# Supplementary Note: Side-chain swaps in a 65-residue minibinder against a plant RING-type E3 ubiquitin transferase

The target is a RING-type E3 ubiquitin transferase from rosids, shown here as a sequence that may be one domain of it.

Target sequence: MERQKVMERGEKADVSSSSNGGGEVDVVAEMMDVIEAVGLYVGYRRTQRKECLNLVRRLKLLLPLLEEIKEIGNYKSVSSEALKTSLVNLDKALLGAKKLLKKCSCGSKIYLAMESEAVMSSFHAVYDKLNQALDDLPYDELGISVEVKEQVSLLLL

Starting binder sequence, the first baseline: QPYRFKDLSKEEIAALRDAYDEFVRERFGDDPDDPDLTDEDLDNPEDIDRFIAMNADRIEDARAQ

Co-folded model of the target and the binder:
């Protein structure tokens, strides 16, 4: 088994080695870690608690999509510029969501109460960026399953 | 003249807690799961000075006692 001997030497993992320098699979795994991390946040200020729980629920509904993208990336090299751009935008939207949720969990209670309208505008901006990034994904090029495409479509409703 | 949190008496701090509770209750209603303000929440420099300034009348009233 010629490929097992390469793995046995230990200095070169098969196709997943860091000789690739990371890539879209690493970004998707990091996105999934972000969603799981925000699912553990507690202590949301009551001024934004409903909106925070709503956003977390919506983010968790993305996990099946991200799992499929990660699995497809493990089996074939998908490197279109459309995919790269969409993943960068989705990553930015998720990090923006994490920052907003962290602010509502650990931030100043007084600020969040006084500036509740500005914070609500931040929620709208996060939703807009998430929806745009999800709309821009190349679902057909990726070969995303019909079931997952339907789940994402229902999320956007 | 601006007030600073570290210069406030216990009575003035209590007036600020009451102001926060009234503000939140008026805008967001009662919530039995809403955590009480802690001293650390009031000593947060991000916006405490602005909140003190918004409630200067309450601080003046507490000092007049």
């Amino acid at each position: 088994m010629e490929r097992q001997k390469v793995m046995e030497r230990g200095e070169k993992a098969d196709v997943s080695s860091s000789s690739n320098g990371g890539g879209e699979v690493d970004v998707v795994a990091e996105m999934m870690d972000v969603i799981e991390a925000v699912g553990l946040y507690v202590g949301y200020r009551r001024t934004q608690r409903k909106e925070c729980l709503n956003l977390v629920r919506r983010l968790k509904l993305l996990l099946p999509l991200l799992e499929e993208i990660k699995e497809i990336g493990n089996y074939k090299s998908v490197s279109s510029e459309a995919l790269k751009t969409s993943l960068v935008n989705l990553d930015k939207a998720l990090l923006g969501a994490k920052k907003l949720l962290k602010k509502c969990s650990c931030g100043s209670k007084i600020y969040l109460a006084m500036e509740s309208e500005a914070v609500m505008s931040s929620f709208h901006a996060v939703y807009d960026k998430l929806n745009q990034a999800l709309d821009d994904l190349p679902y057909d090029e990726l070969g995303i399953s019909v079931e997952v495409k339907e789940q994402v479509s229902l999320l956007l409703l | 003249q601006p007030y600073r949190f570290k210069d406030l008496s216990k009575e003035e701090i209590a007036a600020l807690r009451d102001a926060y509770d009234e503000f939140v209750r008026e805008r967001f209603g009662d919530d039995p799961d809403d955590p009480d303000l802690t001293d650390e929440d009031l000593d947060n420099p991000e916006d405490i000075d602005r909140f003190i300034a918004m409630n200067a009348d309450r601080i003046e009233d507490a000092r007049a006692q």

All structures and effects described here are computed by a structure prediction model, not measured, and real binding may differ.

## Trial 1: Y20F, V24L, F28L, N44D

The first trial makes four swaps in the binder, Y20F, V24L and F28L in helix 1 and N44D in a loop, and the variant is predicted to bind more weakly than the baseline. In the baseline, Y20 packs on target K109 and I110, V24 on R46, and F28 on T47 and S116, while N44 lies near S108. The variant has no reliable predicted placement, so its new contacts cannot be read. Leucine lacks the aromatic ring of F28, which may cost packing, but the four swaps are not separated. The baseline stays.

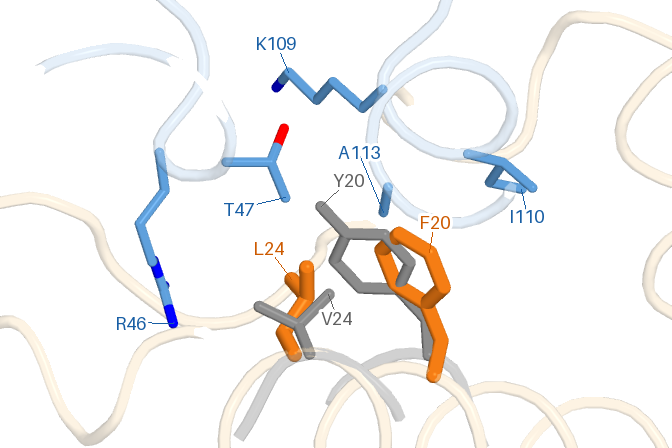
Close-up of Y20F and V24L near target residues R46, T47, K109, I110 and A113, with the old side chains gray, the new ones orange and the target's residues blue. Only one of the repeated predictions is pictured each time, with dashes for its possible hydrogen bonds; the discussion ignores those that don't recur across predictions.

## Trial 2: D31N, N44Y, R50Y

This trial combines D31N in helix 2, N44Y in a loop and R50Y in helix 4. Predicted affinity is lower than the baseline's, which is kept. Binder D31 forms a salt bridge with target R49 and packs on R46; binder R50 pairs with target E115 and packs on M114. Both swaps replace a charged side chain with an uncharged one, so lost charge pairing is a likely contributor. The model does not settle on a pose for the variant, and the share of each swap stays unknown.

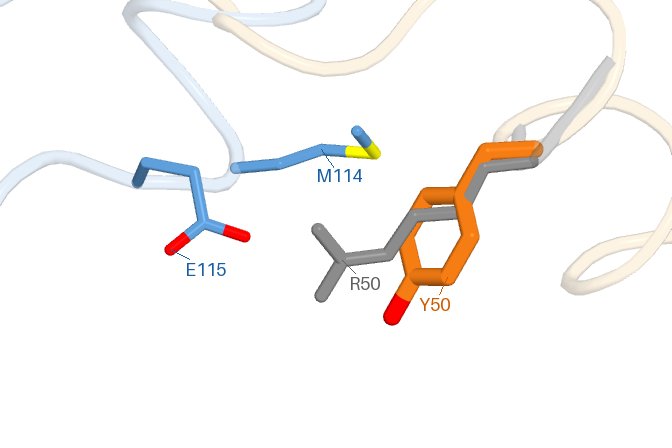
Close-up of R50Y, with the variant laid onto the earlier design's pose, beside target residues M114 and E115.

## Trial 3: Y20F, D31E, P35W, D36E

Four swaps are made together: Y20F in helix 1, D31E and P35W in helix 2, and D36E in the loop that follows. The variant outperforms the baseline in silico and becomes the new baseline. P35 only brushes target K109, whereas W35 packs on R45, K109, L112 and A113. F20 now packs on I110 and A113, and E36 keeps the backbone hydrogen bond to K109. There are losses too: E31 gives up the salt bridge with R49, and V24 leaves R46. The broad aromatic surface of W35 probably helps, though no single swap is isolated.

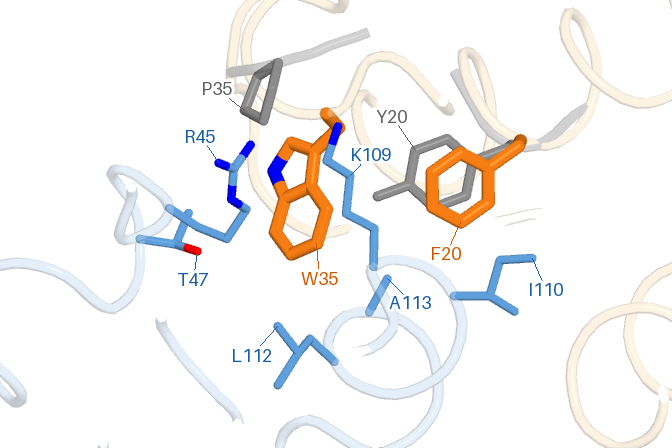
Close-up of P35W and Y20F, with the old binder laid onto the new pose, near target residues R45, T47, K109, I110, L112 and A113.

## Trial 4: D33W, D47W, R50Q

Here D33W falls in helix 2, and D47W and R50Q in helix 4. Computed binding goes down sharply, and the baseline is retained. Binder D33 sits close to target R46, D47 hydrogen-bonds to S108 and packs on I110 and Y111, and R50 forms a salt bridge with E115. Glutamine is polar but uncharged, so it cannot replace that salt bridge, which may be part of the loss. The variant's own contacts are too uncertain to describe.

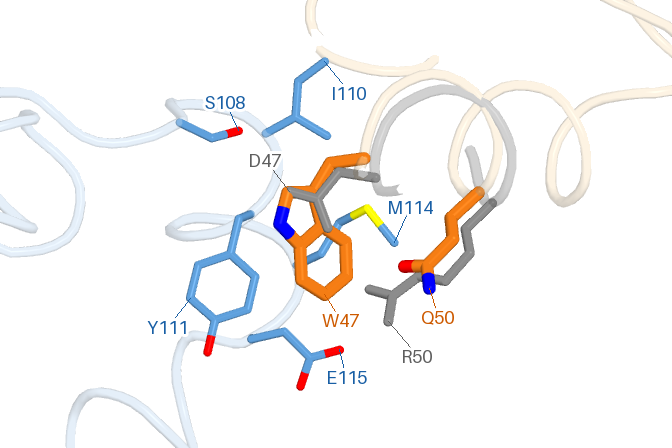
Close-up of D47W and R50Q near target residues S108, I110, Y111, M114 and E115.

## Trial 5: F20M, D34E, R50N

The swaps are F20M in helix 1, D34E in helix 2 and R50N in helix 4, and the variant is predicted to bind much more weakly. The baseline is unchanged. F20 packs on target I110 and A113. D34 forms a salt bridge with R46, and its side chain also hydrogen-bonds to that residue's backbone. D34E preserves the negative charge on a longer side chain, while R50N removes the positive charge facing E115, a plausible source of some of the loss. With no dependable pose, the three effects cannot be divided.

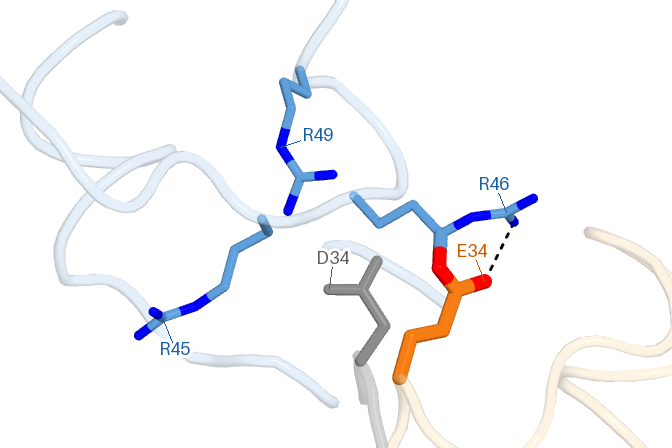
Close-up of D34E near target residues R45, R46 and R49.

## Trial 6: F20Y, F28V, D34N, R50Y

Four binder positions change: F20Y and F28V in helix 1, D34N in helix 2 and R50Y in helix 4. The variant underperforms the baseline in silico by a wide margin and is not carried forward. Before the swaps, F28 packs on target T47, A113 and S116, D34 pairs with R46, and R50 pairs with E115. D34N and R50Y each remove a charge that has an opposite partner on the target, which probably weakens the predicted interface. No clear pose emerges for the variant.

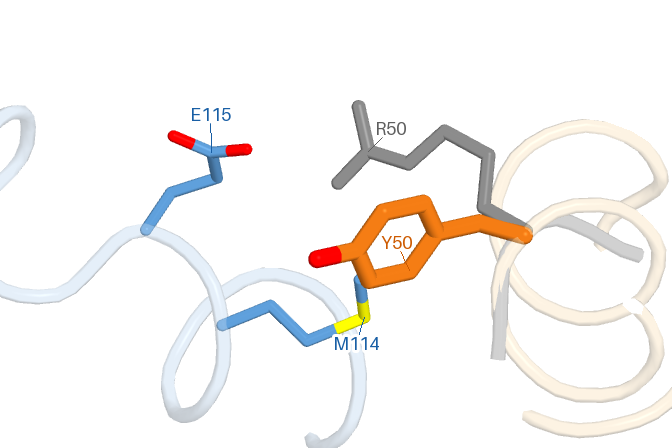
Close-up of R50Y, with the variant laid onto the earlier design's pose, beside target residues M114 and E115.

## Trial 7: N44H

A single swap, N44H, changes a loop residue of the binder. Predicted binding is improved, and H44 joins the baseline. N44 makes only slight contact with target S108; H44 packs against it. The larger, aromatic ring of histidine likely covers more of this small polar residue. Because nothing else changes, the predicted gain belongs to this swap.

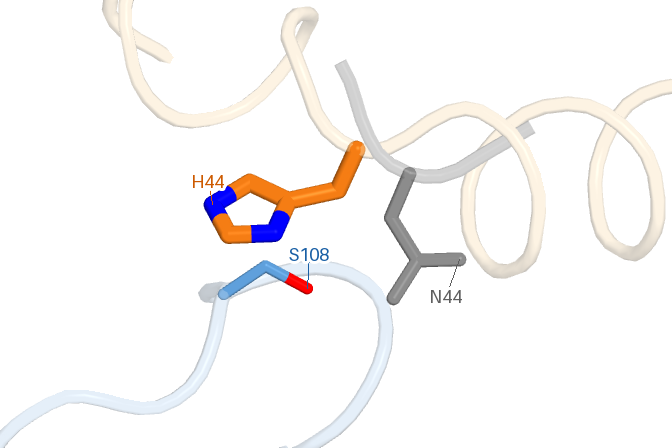
Close-up of N44H beside target residue S108.

## Trial 8: R27Q, D41E, R50S

This trial joins R27Q in helix 1, D41E in helix 3 and R50S in helix 4. Predicted affinity is far lower, so the baseline stands. Q27 loses the hydrogen bond that R27 makes to target S116, and S50 has no lasting contact in place of the salt bridge with E115. E41 retains the salt bridge with K109 but not the hydrogen bond to its backbone. Elsewhere, D34 loses its packing on R45 and R46. Serine is short and uncharged, so it is probably a poor stand-in for R50, although the swaps act together.

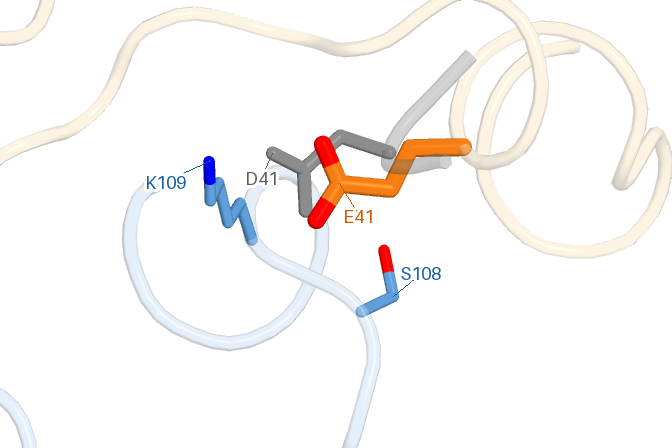
Close-up of D41E near target residues S108 and K109.

## Trial 9: R27A

R27A, in helix 1, is tested alone. The variant is predicted to bind more weakly, and R27 remains in the baseline. Alanine cannot make the hydrogen bond to target S116, the likeliest direct cost. Other contacts shift as well: F20 no longer packs on K109 and D34 loses a salt bridge with R45, while D33 gains hydrogen bonds to T47. Those gains do not make up the difference in the prediction.

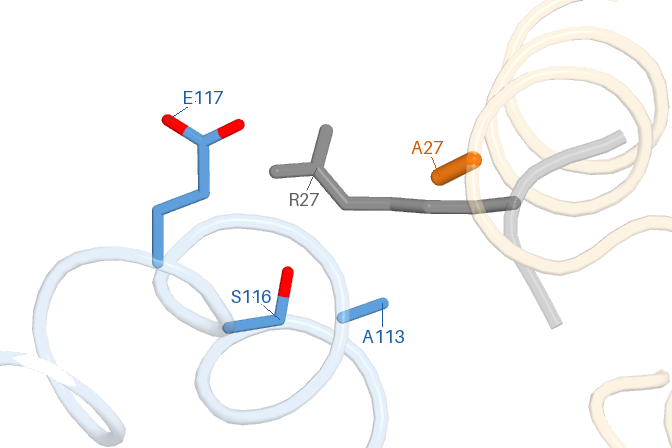
Close-up of R27A near target residues A113, S116 and E117.

## Trial 10: D18A, I48V, A56P

The swaps are D18A in helix 1, I48V in helix 4 and A56P in helix 5. Computed binding goes up, and all three enter the baseline. Positions 18 and 56 touch the target neither before nor after, and V48 has less contact with I110 than I48 did. The visible gain is at an unchanged residue, R27, which now also hydrogen-bonds to the backbones of A113 and M114. The contacts do not show which swap is responsible.

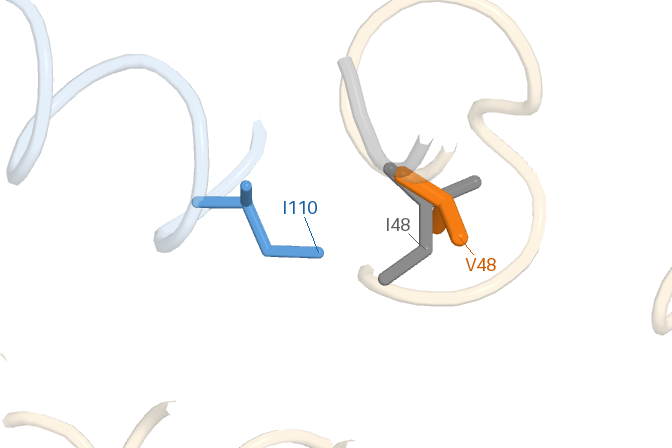
Close-up of I48V beside target residue I110.

## Trial 11: V24A, R27K, H44N, V48T

V24A and R27K in helix 1, H44N in a loop and V48T in helix 4 are combined. Predicted binding is reduced, and the baseline holds. K27 gains a salt bridge with target E117 but loses the hydrogen bonds R27 makes to S116 and to the backbones of A113 and M114. N44 retreats from S108, A24 loses a slight contact with A113, and T48 stays near I110. The smaller N44 probably covers S108 less well, in line with the N44H trial, but the other swaps may matter too.

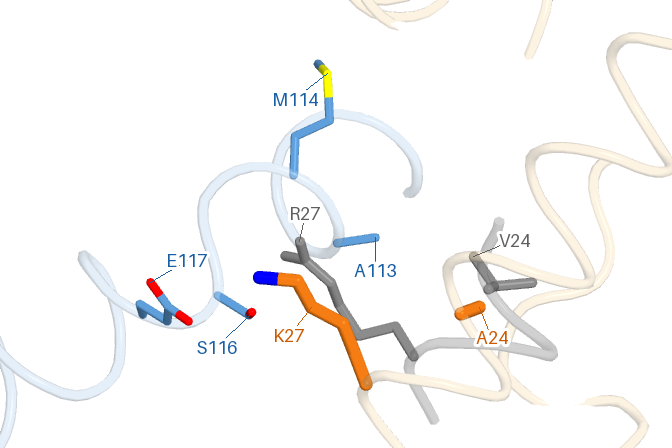
Close-up of R27K and V24A near target residues A113, M114, S116 and E117.

## Trial 12: E31D

E31D shortens one acidic side chain in helix 2. On its own, this swap lowers predicted affinity, so E31 stays in the baseline. The salt bridge with target R46 survives, as expected from the unchanged charge. What disappears is at another position: R27 loses its hydrogen bonds to the backbones of A113 and M114. The contacts do not show how position 31 causes that.

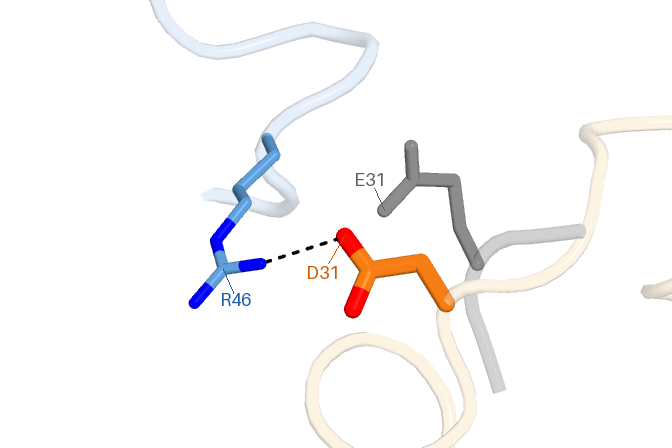
Close-up of E31D beside target residue R46.

## Trial 13: R27K, D34S

With R27K in helix 1 and D34S in helix 2, the variant is predicted to bind more weakly than the baseline, which is kept. K27 still hydrogen-bonds to S116 and to the backbone of A113, and gains a salt bridge with E117. S34 keeps only its backbone hydrogen bond to R45; the salt bridge with R45 and the side-chain hydrogen bond to the backbone of R46 are gone. Serine's lack of charge probably accounts for much of the drop, though the pair is not separated.

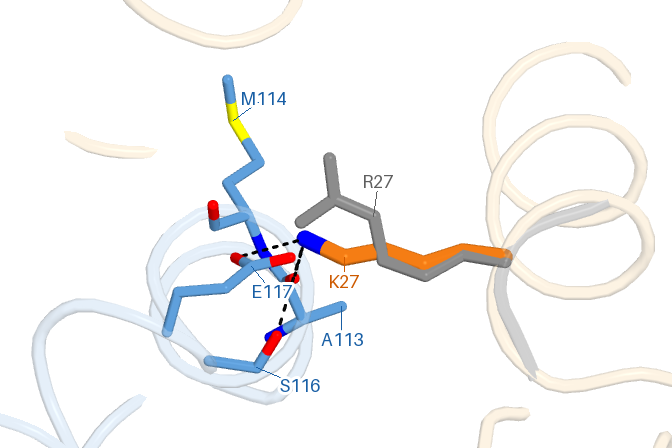
Close-up of R27K, with the old binder laid onto the new pose, near target residues A113, M114, S116 and E117.

## Trial 14: F28L, E36M, D47K

F28L in helix 1, E36M in a loop and D47K in helix 4 make up this trial. The variant falls far below the baseline in predicted affinity and is set aside. F28 packs on target T47, A113 and S116, E36 makes a backbone hydrogen bond to K109, and D47 hydrogen-bonds to S108. D47K reverses the charge at its position, which may disturb that contact. The predicted pose is too unsure to show what each swap does.

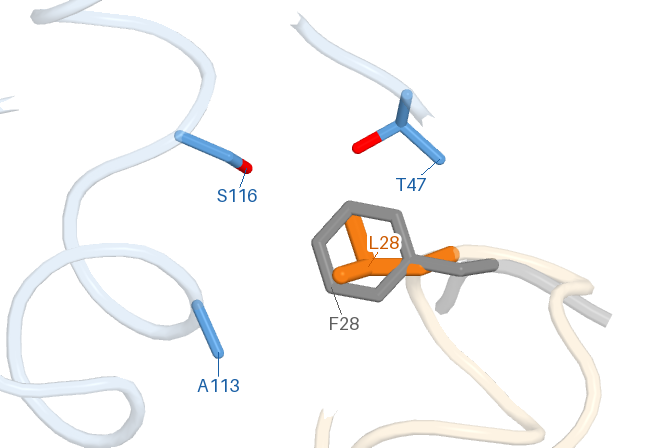
Close-up of F28L, with the variant laid onto the earlier design's pose, near target residues T47, A113 and S116.

## Trial 15: F20H, F23D, D34Y, E36Y

Two swaps lie in helix 1, F20H and F23D; D34Y is in helix 2 and E36Y in the loop after it. Predicted binding is greatly reduced, and the baseline does not change. F23 packs on target A113 and M114, and F20 on K109, I110 and A113. F23D puts a charge where an aromatic ring meets nonpolar side chains, a probable penalty, while D34Y removes the charge that pairs with R45. The model offers no trustworthy pose, and the swaps cannot be ranked.

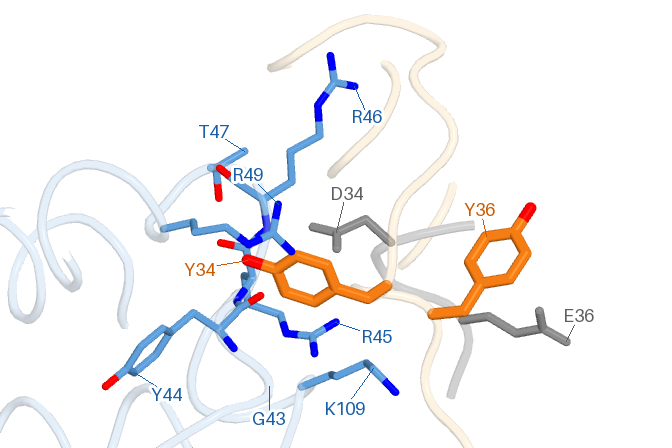
Close-up of D34Y and E36Y, with the variant laid onto the earlier design's pose, near target residues G43, Y44, R45, R46, T47, R49 and K109.

## Trial 16: Q1S

Q1S changes the first residue of the binder, in a loop. Predicted binding is essentially unchanged, and the baseline keeps Q1. Neither side chain has a steady contact with the target, which fits the flat result.

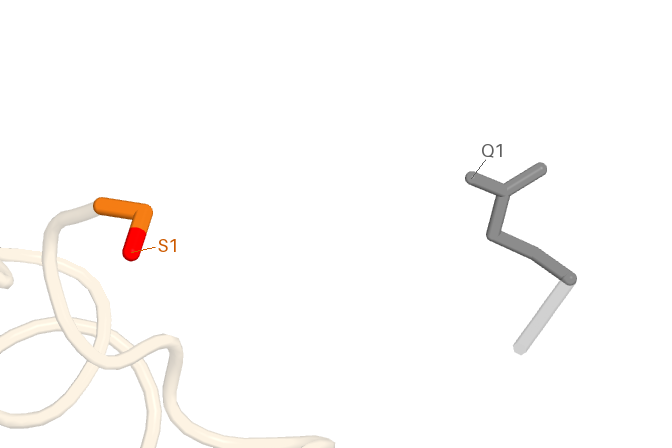
Close-up of Q1S, with the old binder laid onto the new pose and no target residue close enough to be drawn.

## Trial 17: R27K, P32A

R27K in helix 1 is paired with P32A in helix 2. The variant is predicted to bind more tightly, and both swaps pass into the baseline. K27 keeps the hydrogen bonds to target S116 and the backbone of A113, loses the one to M114, and gains a salt bridge with E117. A32 does not touch the target, but nearby E31 now packs on T47, and D33 and D34 form salt bridges with R46. Alanine generally suits a helix better than proline, so P32A may help indirectly; the trial does not separate it from R27K.

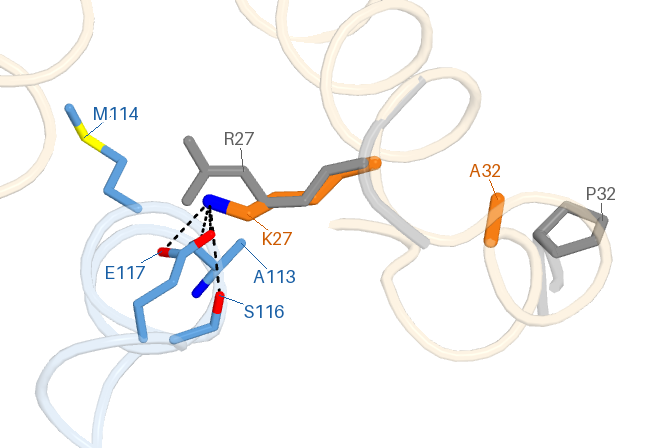
Close-up of R27K and P32A near target residues A113, M114, S116 and E117.

## Trial 18: D41Y, H44Q

D41Y in helix 3 and H44Q in a loop are made together, and the variant underperforms the baseline in silico. D41 forms a salt bridge with target K109 and hydrogen-bonds to its backbone; Y41 has no steady contact. Q44 makes less contact with S108 than H44, and F20 no longer packs on K109. Loss of the negative charge opposite K109 is a likely cause, with H44Q possibly adding to it.

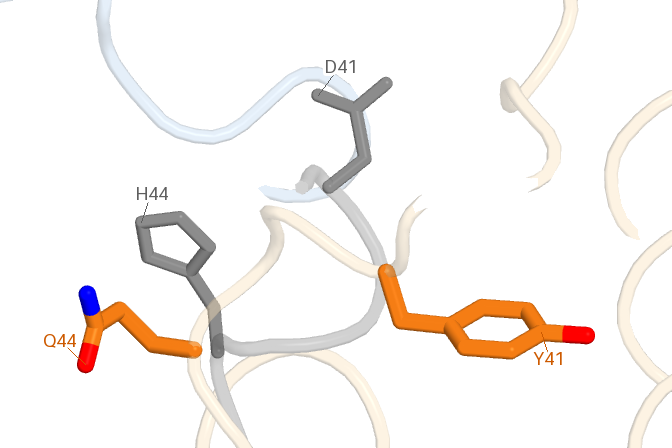
Close-up of D41Y and H44Q, with the old binder laid onto the new pose and no target residue close enough to be drawn.

## Final design

The overall best is the R27K, P32A variant, which is predicted to bind far more tightly than the starting design.

Final binder sequence: QPYRFKDLSKEEIAALRAAFDEFVREKFGDEADDWELTDEDLDHPEDVDRFIAMNPDRIEDARAQ

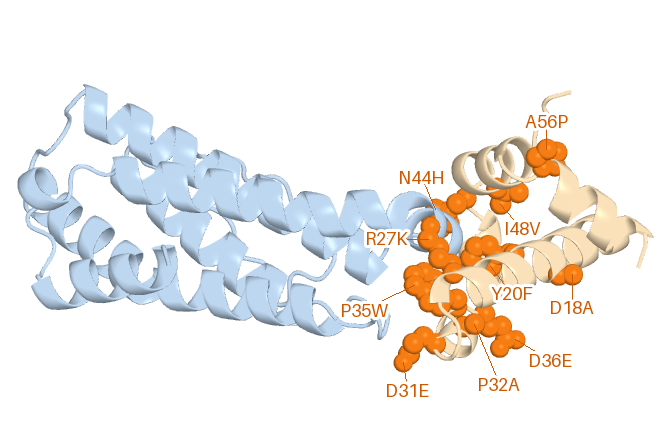
The whole final complex, with the target pale blue, the binder pale orange and the side chains that differ from the start shown as orange spheres.

## What this target wants from a binder

The predictions favor an aromatic, nonpolar face against target I110, L112, A113 and M114. In the final design F20, F23, F28, W35, F51 and M54 supply it. Replacements tried at 20, 23 and 28 after F20 was adopted all fall in losing groups, so keeping phenylalanine there is the safer choice, though no swap was tested alone.

Around that face, charge should oppose charge. Acidic residues at 31, 33 and 34 suit target R45 and R46, with glutamate predicted to beat aspartate at 31 when tested alone. D41 suits K109. R50 suits E115, and every replacement tried there belongs to a losing group. At 27, a side chain that reaches S116 matters: alanine alone is predicted to be worse, while lysine, which can also pair with E117, appears in both winning and losing groups.

Histidine at 44 is the best-supported loop choice, since it improves the prediction by itself. D47, beside S108, I110 and Y111, is best left alone, with tryptophan and lysine both in losing groups. Residues away from the target can still matter, as the D18A, I48V, A56P group suggests, but the cause there is unresolved. The main things to avoid are uncharged substitutes at the salt-bridge positions and charge within the aromatic face.